Scientist: The target is the DNA repair protein RadC from Limosilactobacillus: MISMTNSVEDQYVNLLVRSIPAATIKRGEELFLKFLEQFPNPVAVKQMSRTQRAQVLEWGPEMRALIAGIELGQLVGKSHPEICGHAYSSVTLGQQMIDYFAGDEQESVVIACTDVHNDVIDYKTVFKGGHSECLLYPDQIFAYALRQSATGIAMVHNHPSGDVKPSDQDLRFAKRLERGSRILGIQLLDFLIVGQERYFSWRESQQSNGER

The starting design is a 93-residue minibinder: DDREDVEDILEFLDDFDDDDDDDDAEDLREAYRVLKKYKNNGPSSVSISELRRAVVRLLFIMNRLELYEDDEGRRIWNMMIRLLRRLMRRLRR

The predicted pose of the binder on its target:
Amino acid sequence: MISMTNSVEDQYVNLLVRSIPAATIKRGEELFLKFLEQFPNPVAVKQMSRTQRAQVLEWGPEMRALIAGIELGQLVGKSHPEICGHAYSSVTLGQQMIDYFAGDEQESVVIACTDVHNDVIDYKTVFKGGHSECLLYPDQIFAYALRQSATGIAMVHNHPSGDVKPSDQDLRFAKRLERGSRILGIQLLDFLIVGQERYFSWRESQQSNGER
Amino acid sequence: DDREDVEDILEFLDDFDDDDDDDDAEDLREAYRVLKKYKNNGPSSVSISELRRAVVRLLFIMNRLELYEDDEGRRIWNMMIRLLRRLMRRLRR
Repeated sequence: MISMTNSVEDQYVNLLVRSIPAATIKRGEELFLKFLEQFPNPVAVKQMSRTQRAQVLEWGPEMRALIAGIELGQLVGKSHPEICGHAYSSVTLGQQMIDYFAGDEQESVVIACTDVHNDVIDYKTVFKGGHSECLLYPDQIFAYALRQSATGIAMVHNHPSGDVKPSDQDLRFAKRLERGSRILGIQLLDFLIVGQERYFSWRESQQSNGER
Repeated sequence: DDREDVEDILEFLDDFDDDDDDDDAEDLREAYRVLKKYKNNGPSSVSISELRRAVVRLLFIMNRLELYEDDEGRRIWNMMIRLLRRLMRRLRR
């Protein structure tokens, strides 16, 4: 499906025609026009209520297939590759996490737990927001890390905007995490902010300011 | 414009139309007739709603027959999508 200049609206109509598996041309035309009148763009589909969904499903098996396909696509889009391997390099971890968050439009925070070899042994999304207030508590993070018998953690925060500059709040939280990690003996390996194609590493920024 | 697009679509259909006699062929002929009337007698001879239905019908026919797989078919397909969107904008009134 190659297009040099397709708009989102062109793509929507194209995919909709191709996704309705009607047995006859007249049936396909009927369902397409009915659906498009009610859901003229992708945002309208995203905002489909449970009541609207139930009504569409009653239009016939073609619409049940269409709705299932849409929901499958949503699931695919929310799925992430596994985080694994060594966390000893900001470059390696940064690139992996750029790929991990690819396509995500929500801010979130992931904690990666590592063993004595700095291999990732588990990870968890500890925050997923559509809200400006982010309440991250170090005790919950360290409770998770202790449950994993982790010797190190990395904190990764995505900025869907693509701007990877840490806020003052991000920096203050990183410092609180570092202090707690020293008390508990769980090393803070890095604090990353990832965008669409680049990352900020707190560890790298400390190396630039005063060589370690 | 719309008239140029309809003429291109008709030329494409003329080159393709060596087929025959099932229900899809009847749907094709009905949609072709609407486009031909639009071209020959001008935009006021066919309602916007009628032209829209003809374009949608042709999209479903082209999809069923997989006529968008080569460069010419894909060009016509994309043109029909854009034409359909213009027609739908005019029907918002």

How does it sit?

Colleague: Mainly, its third and fourth helices lie against a helical target surface, where hydrophobic Val13, Val17, Ile25 and Phe32 mix with charged Glu9, Asp10, Arg18 and Glu29. Every structure and outcome here is a computational prediction, not a measurement.

Scientist: Binder Val56, in helix 3, rests against target Glu29 and Phe32. What does Val56 to Pro do?

Colleague: That variant is inferior by the score. Proline touches target Phe32 and Leu33, and binder Arg53 loses its salt bridge to target Glu29. Proline probably distorts the helix.

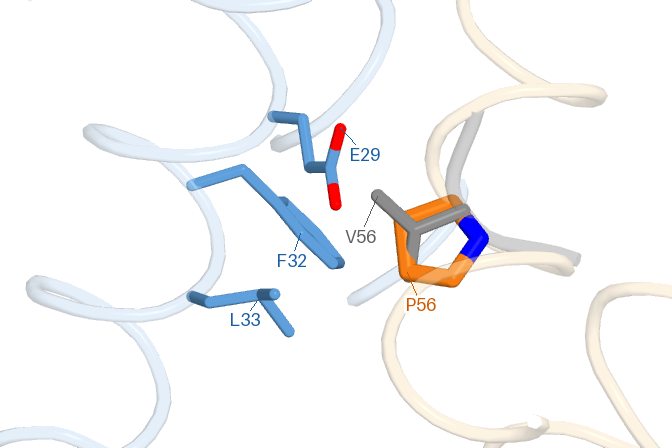
Val56 to Pro, old side chain gray and new orange, with target Glu29, Phe32 and Leu33 in blue. Dashes in these pictures mark polar contacts in a single prediction; a bond that most other predictions lack is treated as absent in the text.

Scientist: Leu59 touches target Val17, and Asn63 target Arg18. What about Leu59 to Asp with Asn63 to Leu?

Colleague: By the score, it is far inferior. No reliable binding arrangement is predicted. Burying a charge beside target Val17 could be responsible, but neither substitution is tested alone.

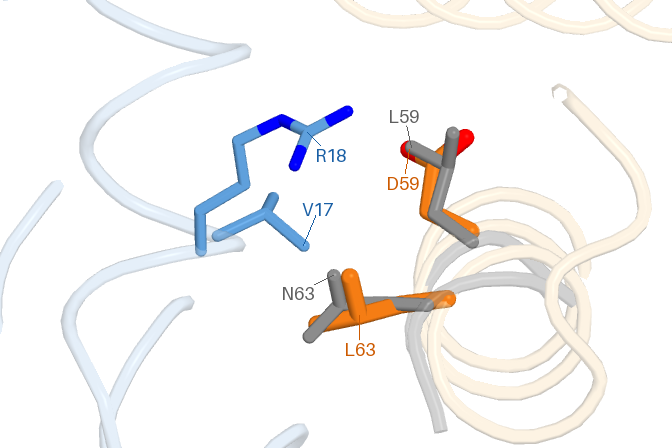
Leu59 to Asp and Asn63 to Leu, with target Val17 and Arg18.

Scientist: Arg64 hydrogen-bonds to the backbone of target Ala22 and Ala23. Trp77, in helix 4, hydrogen-bonds to target Asn14 and touches Val17 and Arg18. And Arg64 to Glu with Trp77 to Glu?

Colleague: The score is about level. Glu64 only grazes target Ile25, while Glu77 forms a salt bridge with target Arg18, perhaps offsetting the lost contacts.

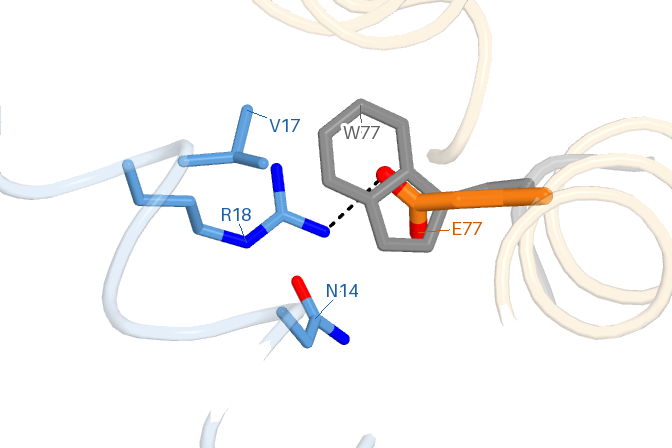
Trp77 to Glu, with target Asn14, Val17 and Arg18.

Scientist: Phe60 nestles among target Val17, Ile25, Gly28, Glu29 and Phe32. How about Phe60 to Gln with Arg64 to Tyr?

Colleague: The pair is inferior by the score. Gln60 keeps only target Ile25 and Gly28, and Tyr64 finds no lasting partner. Either loss could matter.

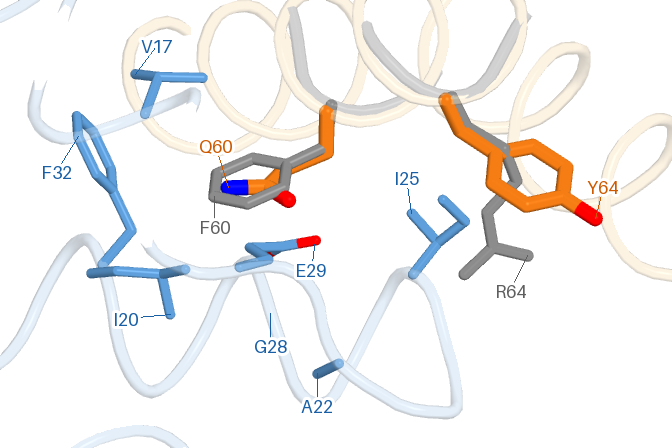
Phe60 to Gln and Arg64 to Tyr, with target Val17, Ala22, Ile25 and Phe32.

Scientist: Arg52 leans on target Leu33. Does Arg52 to Lys matter?

Colleague: The score hardly moves. Lysine, also long and positive, keeps that contact.

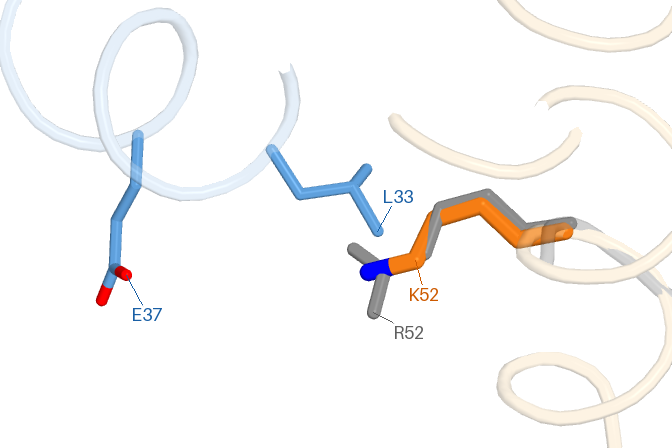
Arg52 to Lys, with target Leu33 and Glu37.

Scientist: And Leu59 to Phe, at the contact with target Val17?

Colleague: It scores as inferior. The ring still meets that valine, so the contacts offer no clear explanation.

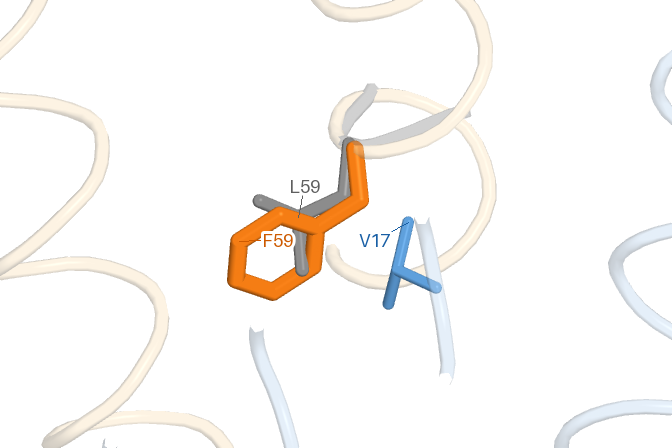
Leu59 to Phe, beside target Val17.

Scientist: Arg57 touches target Ile25 and pairs with target Glu29. What if Arg57 to Ser accompanies Arg64 to Glu?

Colleague: The result is essentially a tie. Ser57 hydrogen-bonds to target Glu29, while Glu64 has no stable contact. Neither arginine seems essential.

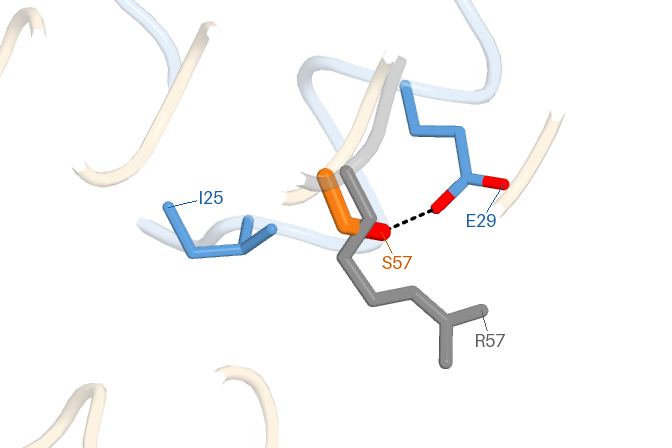
Arg57 to Ser, with target Ile25 and Glu29.

Scientist: Ile81, in helix 4, lies against target Asp10, Val13 and Asn14. How does Ile81 to Met fare?

Colleague: By the score, it is inferior. Methionine keeps those partners, but binder Trp77 and Arg85 lose some packing. Branched isoleucine may support its neighbours better.

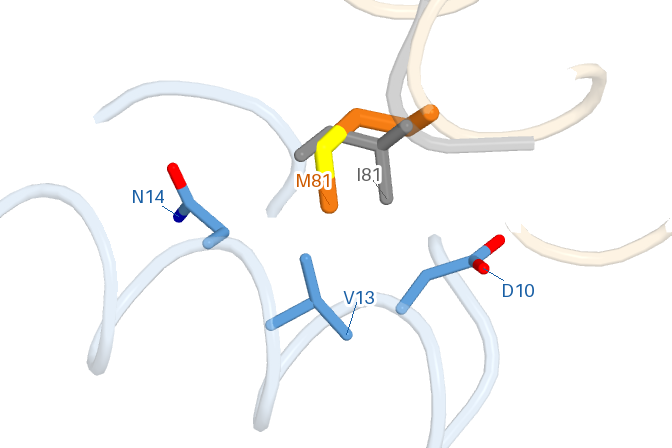
Ile81 to Met, with target Asp10, Val13 and Asn14.

Scientist: Arg85 touches target Glu9 and Val13 and forms a salt bridge with target Asp10. What about Arg85 to Phe, plus Val56 to Ile beside target Phe32?

Colleague: That variant is far inferior by the score. Ile56 adds target Leu33, while Phe85 loses target Asp10. Either side chain may fit poorly.

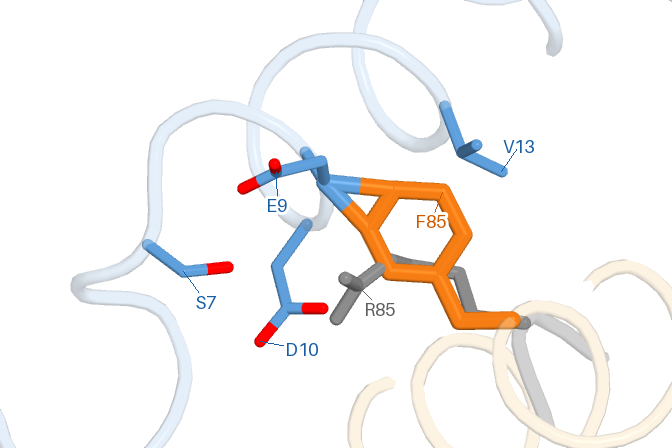
Arg85 to Phe, with target Glu9, Asp10 and Val13.

Scientist: And Arg85 to Val alone?

Colleague: It is superior by the score and becomes the baseline, the design later variants build on. Valine keeps the packing partners without the salt bridge. Binder Leu84 and Met88 now reach target Val13, and binder Arg89 pairs with target Glu9. A compact residue probably lets helix 4 settle closer.

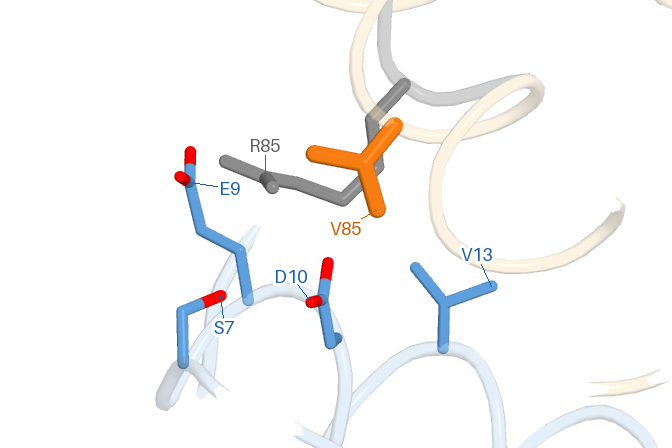
Arg85 to Val, with target Glu9, Asp10 and Val13.

Scientist: What does Trp77 to Arg do, where the ring meets target Asn14, Val17 and Arg18?

Colleague: Its score is inferior to the baseline's. Arginine retains the hydrogen bond but loses the packing and approaches target Arg18. Repulsion is plausible, since glutamate here is tolerated in the earlier pair.

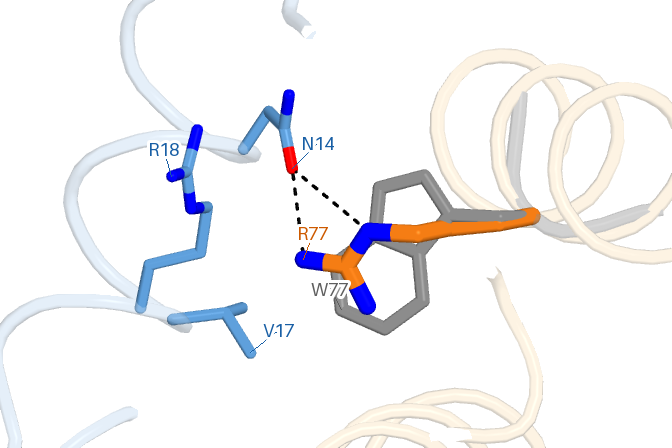
Trp77 to Arg, with target Asn14, Val17 and Arg18.

Scientist: Val56 and Phe60 both touch target Phe32. How about Val56 to Ile with Phe60 to Asn?

Colleague: Together they are inferior by the score. Ile56 again adds target Leu33, but Asn60 holds only target Ile25. Losing the ring is a likely cost, though isoleucine may contribute.

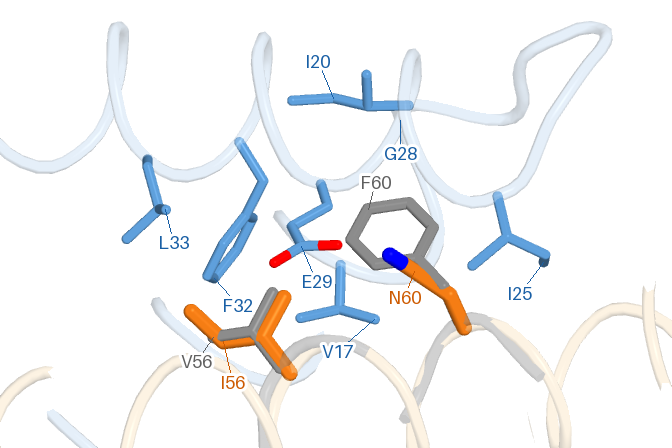
Val56 to Ile and Phe60 to Asn, with target Ile25, Phe32 and Leu33.

Scientist: Ile61, in helix 3, touches target Ile25, and Asn78, in helix 4, just brushes target Ser3. What of Ile61 to Met with Asn78 to Arg?

Colleague: This variant scores as superior, so both substitutions join the baseline. Met61 keeps its partner, while Arg78 hydrogen-bonds to the backbone of target Ser3 and lies against target Met4. Binder Asp24 and Leu28 also engage target Ile25. The broader interface may explain the gain, which cannot be assigned to either substitution.

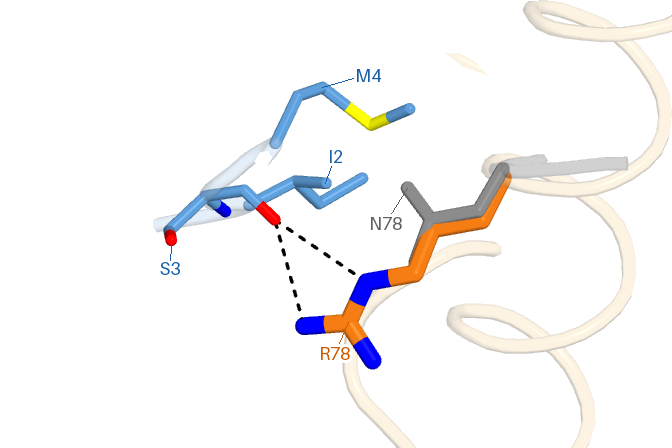
Asn78 to Arg, with target Ile2, Ser3 and Met4.

Scientist: Asp24, in helix 2, now touches target Thr24 and hydrogen-bonds to the backbone of target Ile25. Arg74 skims target Ile2. And Asp24 to Leu with Arg74 to Phe?

Colleague: By the score, that is inferior. Leu24 scarcely reaches target Ile25, and Phe74 has no consistent partner. Leucine's side chain cannot make the hydrogen bond, which may matter.

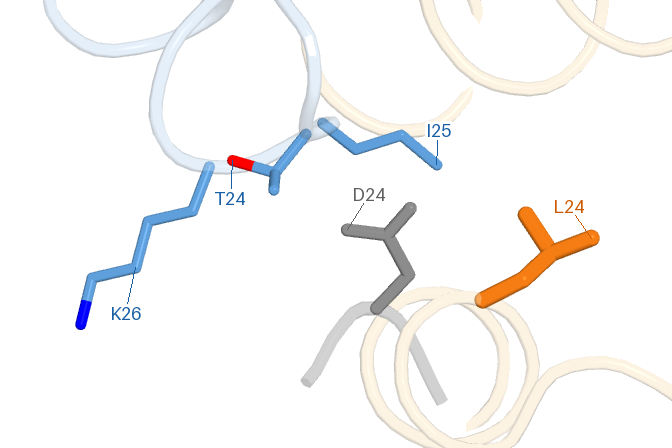
Asp24 to Leu, with target Thr24, Ile25 and Lys26.

Scientist: Phe60 now contacts target Val17, Ile20, Ile25, Gly28 and Phe32. What about Phe60 to Val?

Colleague: Valine is inferior by the score. It reaches only target Ile25 and Gly28, and is probably too short to fill this hydrophobic patch.

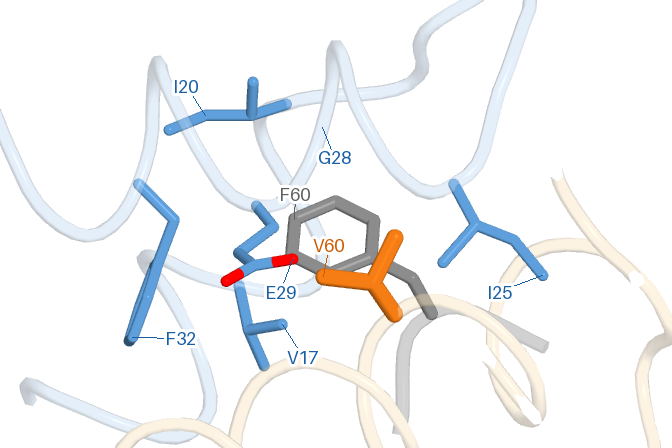
Phe60 to Val, with target Val17, Ile20, Ile25, Gly28 and Phe32.

Scientist: Tyr68, in a binder loop, touches target Ile2 and Arg18, while binder Arg89 pairs with target Glu9. How do Tyr68 to Asp and Arg89 to Ser fare together?

Colleague: They roughly match the baseline. Ser89 loses its salt bridge and Asp68 gains one with target Arg18, possibly an even trade.

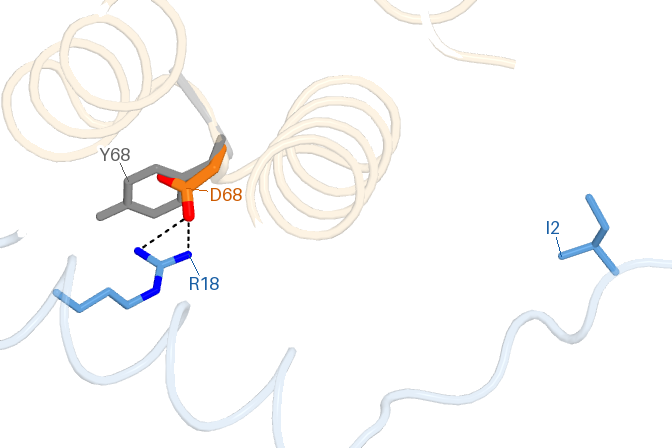
Tyr68 to Asp, with target Ile2 and Arg18.

Scientist: Arg53 forms a salt bridge with target Glu29. What about Arg53 to Ser, with Phe60 to His in the hydrophobic patch?

Colleague: The score is little changed. Ser53 hydrogen-bonds to target Glu29, and His60 retains target Ile25, Gly28 and Phe32. Its flat ring may stand in for phenylalanine's.

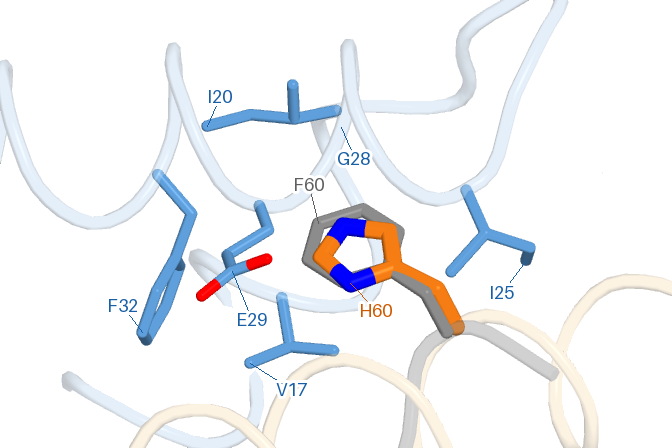
Phe60 to His, with target Ile25, Gly28, Glu29 and Phe32.

Scientist: And Val56 to Glu, against target Glu29 and Phe32?

Colleague: It is inferior by a wide margin in the score. Glutamate keeps both contacts and adds target Leu33, but its negative charge lies close to target Glu29, which probably repels it.

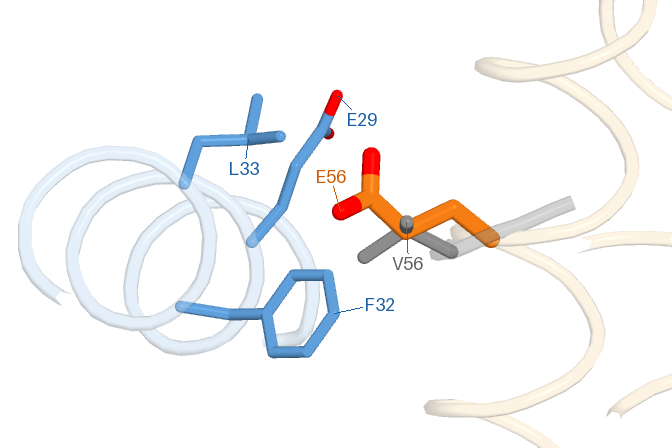
Val56 to Glu, with target Glu29, Phe32 and Leu33.

Scientist: Which design is best overall?

Colleague: The one carrying Ile61 to Met, Asn78 to Arg and Arg85 to Val. It is superior to the start by the score, with a confidently predicted interface: DDREDVEDILEFLDDFDDDDDDDDAEDLREAYRVLKKYKNNGPSSVSISELRRAVVRLLFMMNRLELYEDDEGRRIWRMMIRLLVRLMRRLRR

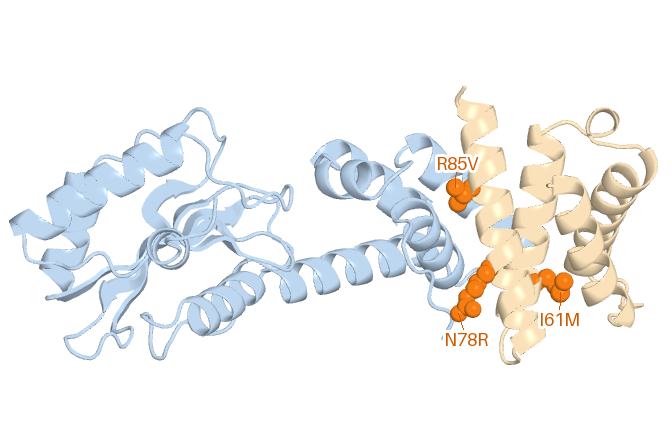
The final complex, target pale blue and binder pale orange, with side chains that differ from the start as orange spheres.

Scientist: So what does this target want from a binder?

Colleague: On helix 3, the predictions favor an aromatic ring at 60 reaching target Ile25 and Phe32, valine at 56 and leucine at 59. Target Glu29 suits arginine at binder 53 and 57, though serine is tolerated at either in paired substitutions.

On helix 4, they favor isoleucine at 81 and compact valine at 85, which join Leu84 and Met88 around target Val13. Position 77 suits tryptophan, or possibly glutamate, facing target Arg18. Binder Met61 and Arg78 are favored as a pair, with Arg78 and Asp24 hydrogen-bonding to the target's backbone.

They disfavor proline at 56, the nonaromatic replacements tried at 60, and like charges across the interface: an acid at 56 near target Glu29, or arginine at 77 near target Arg18.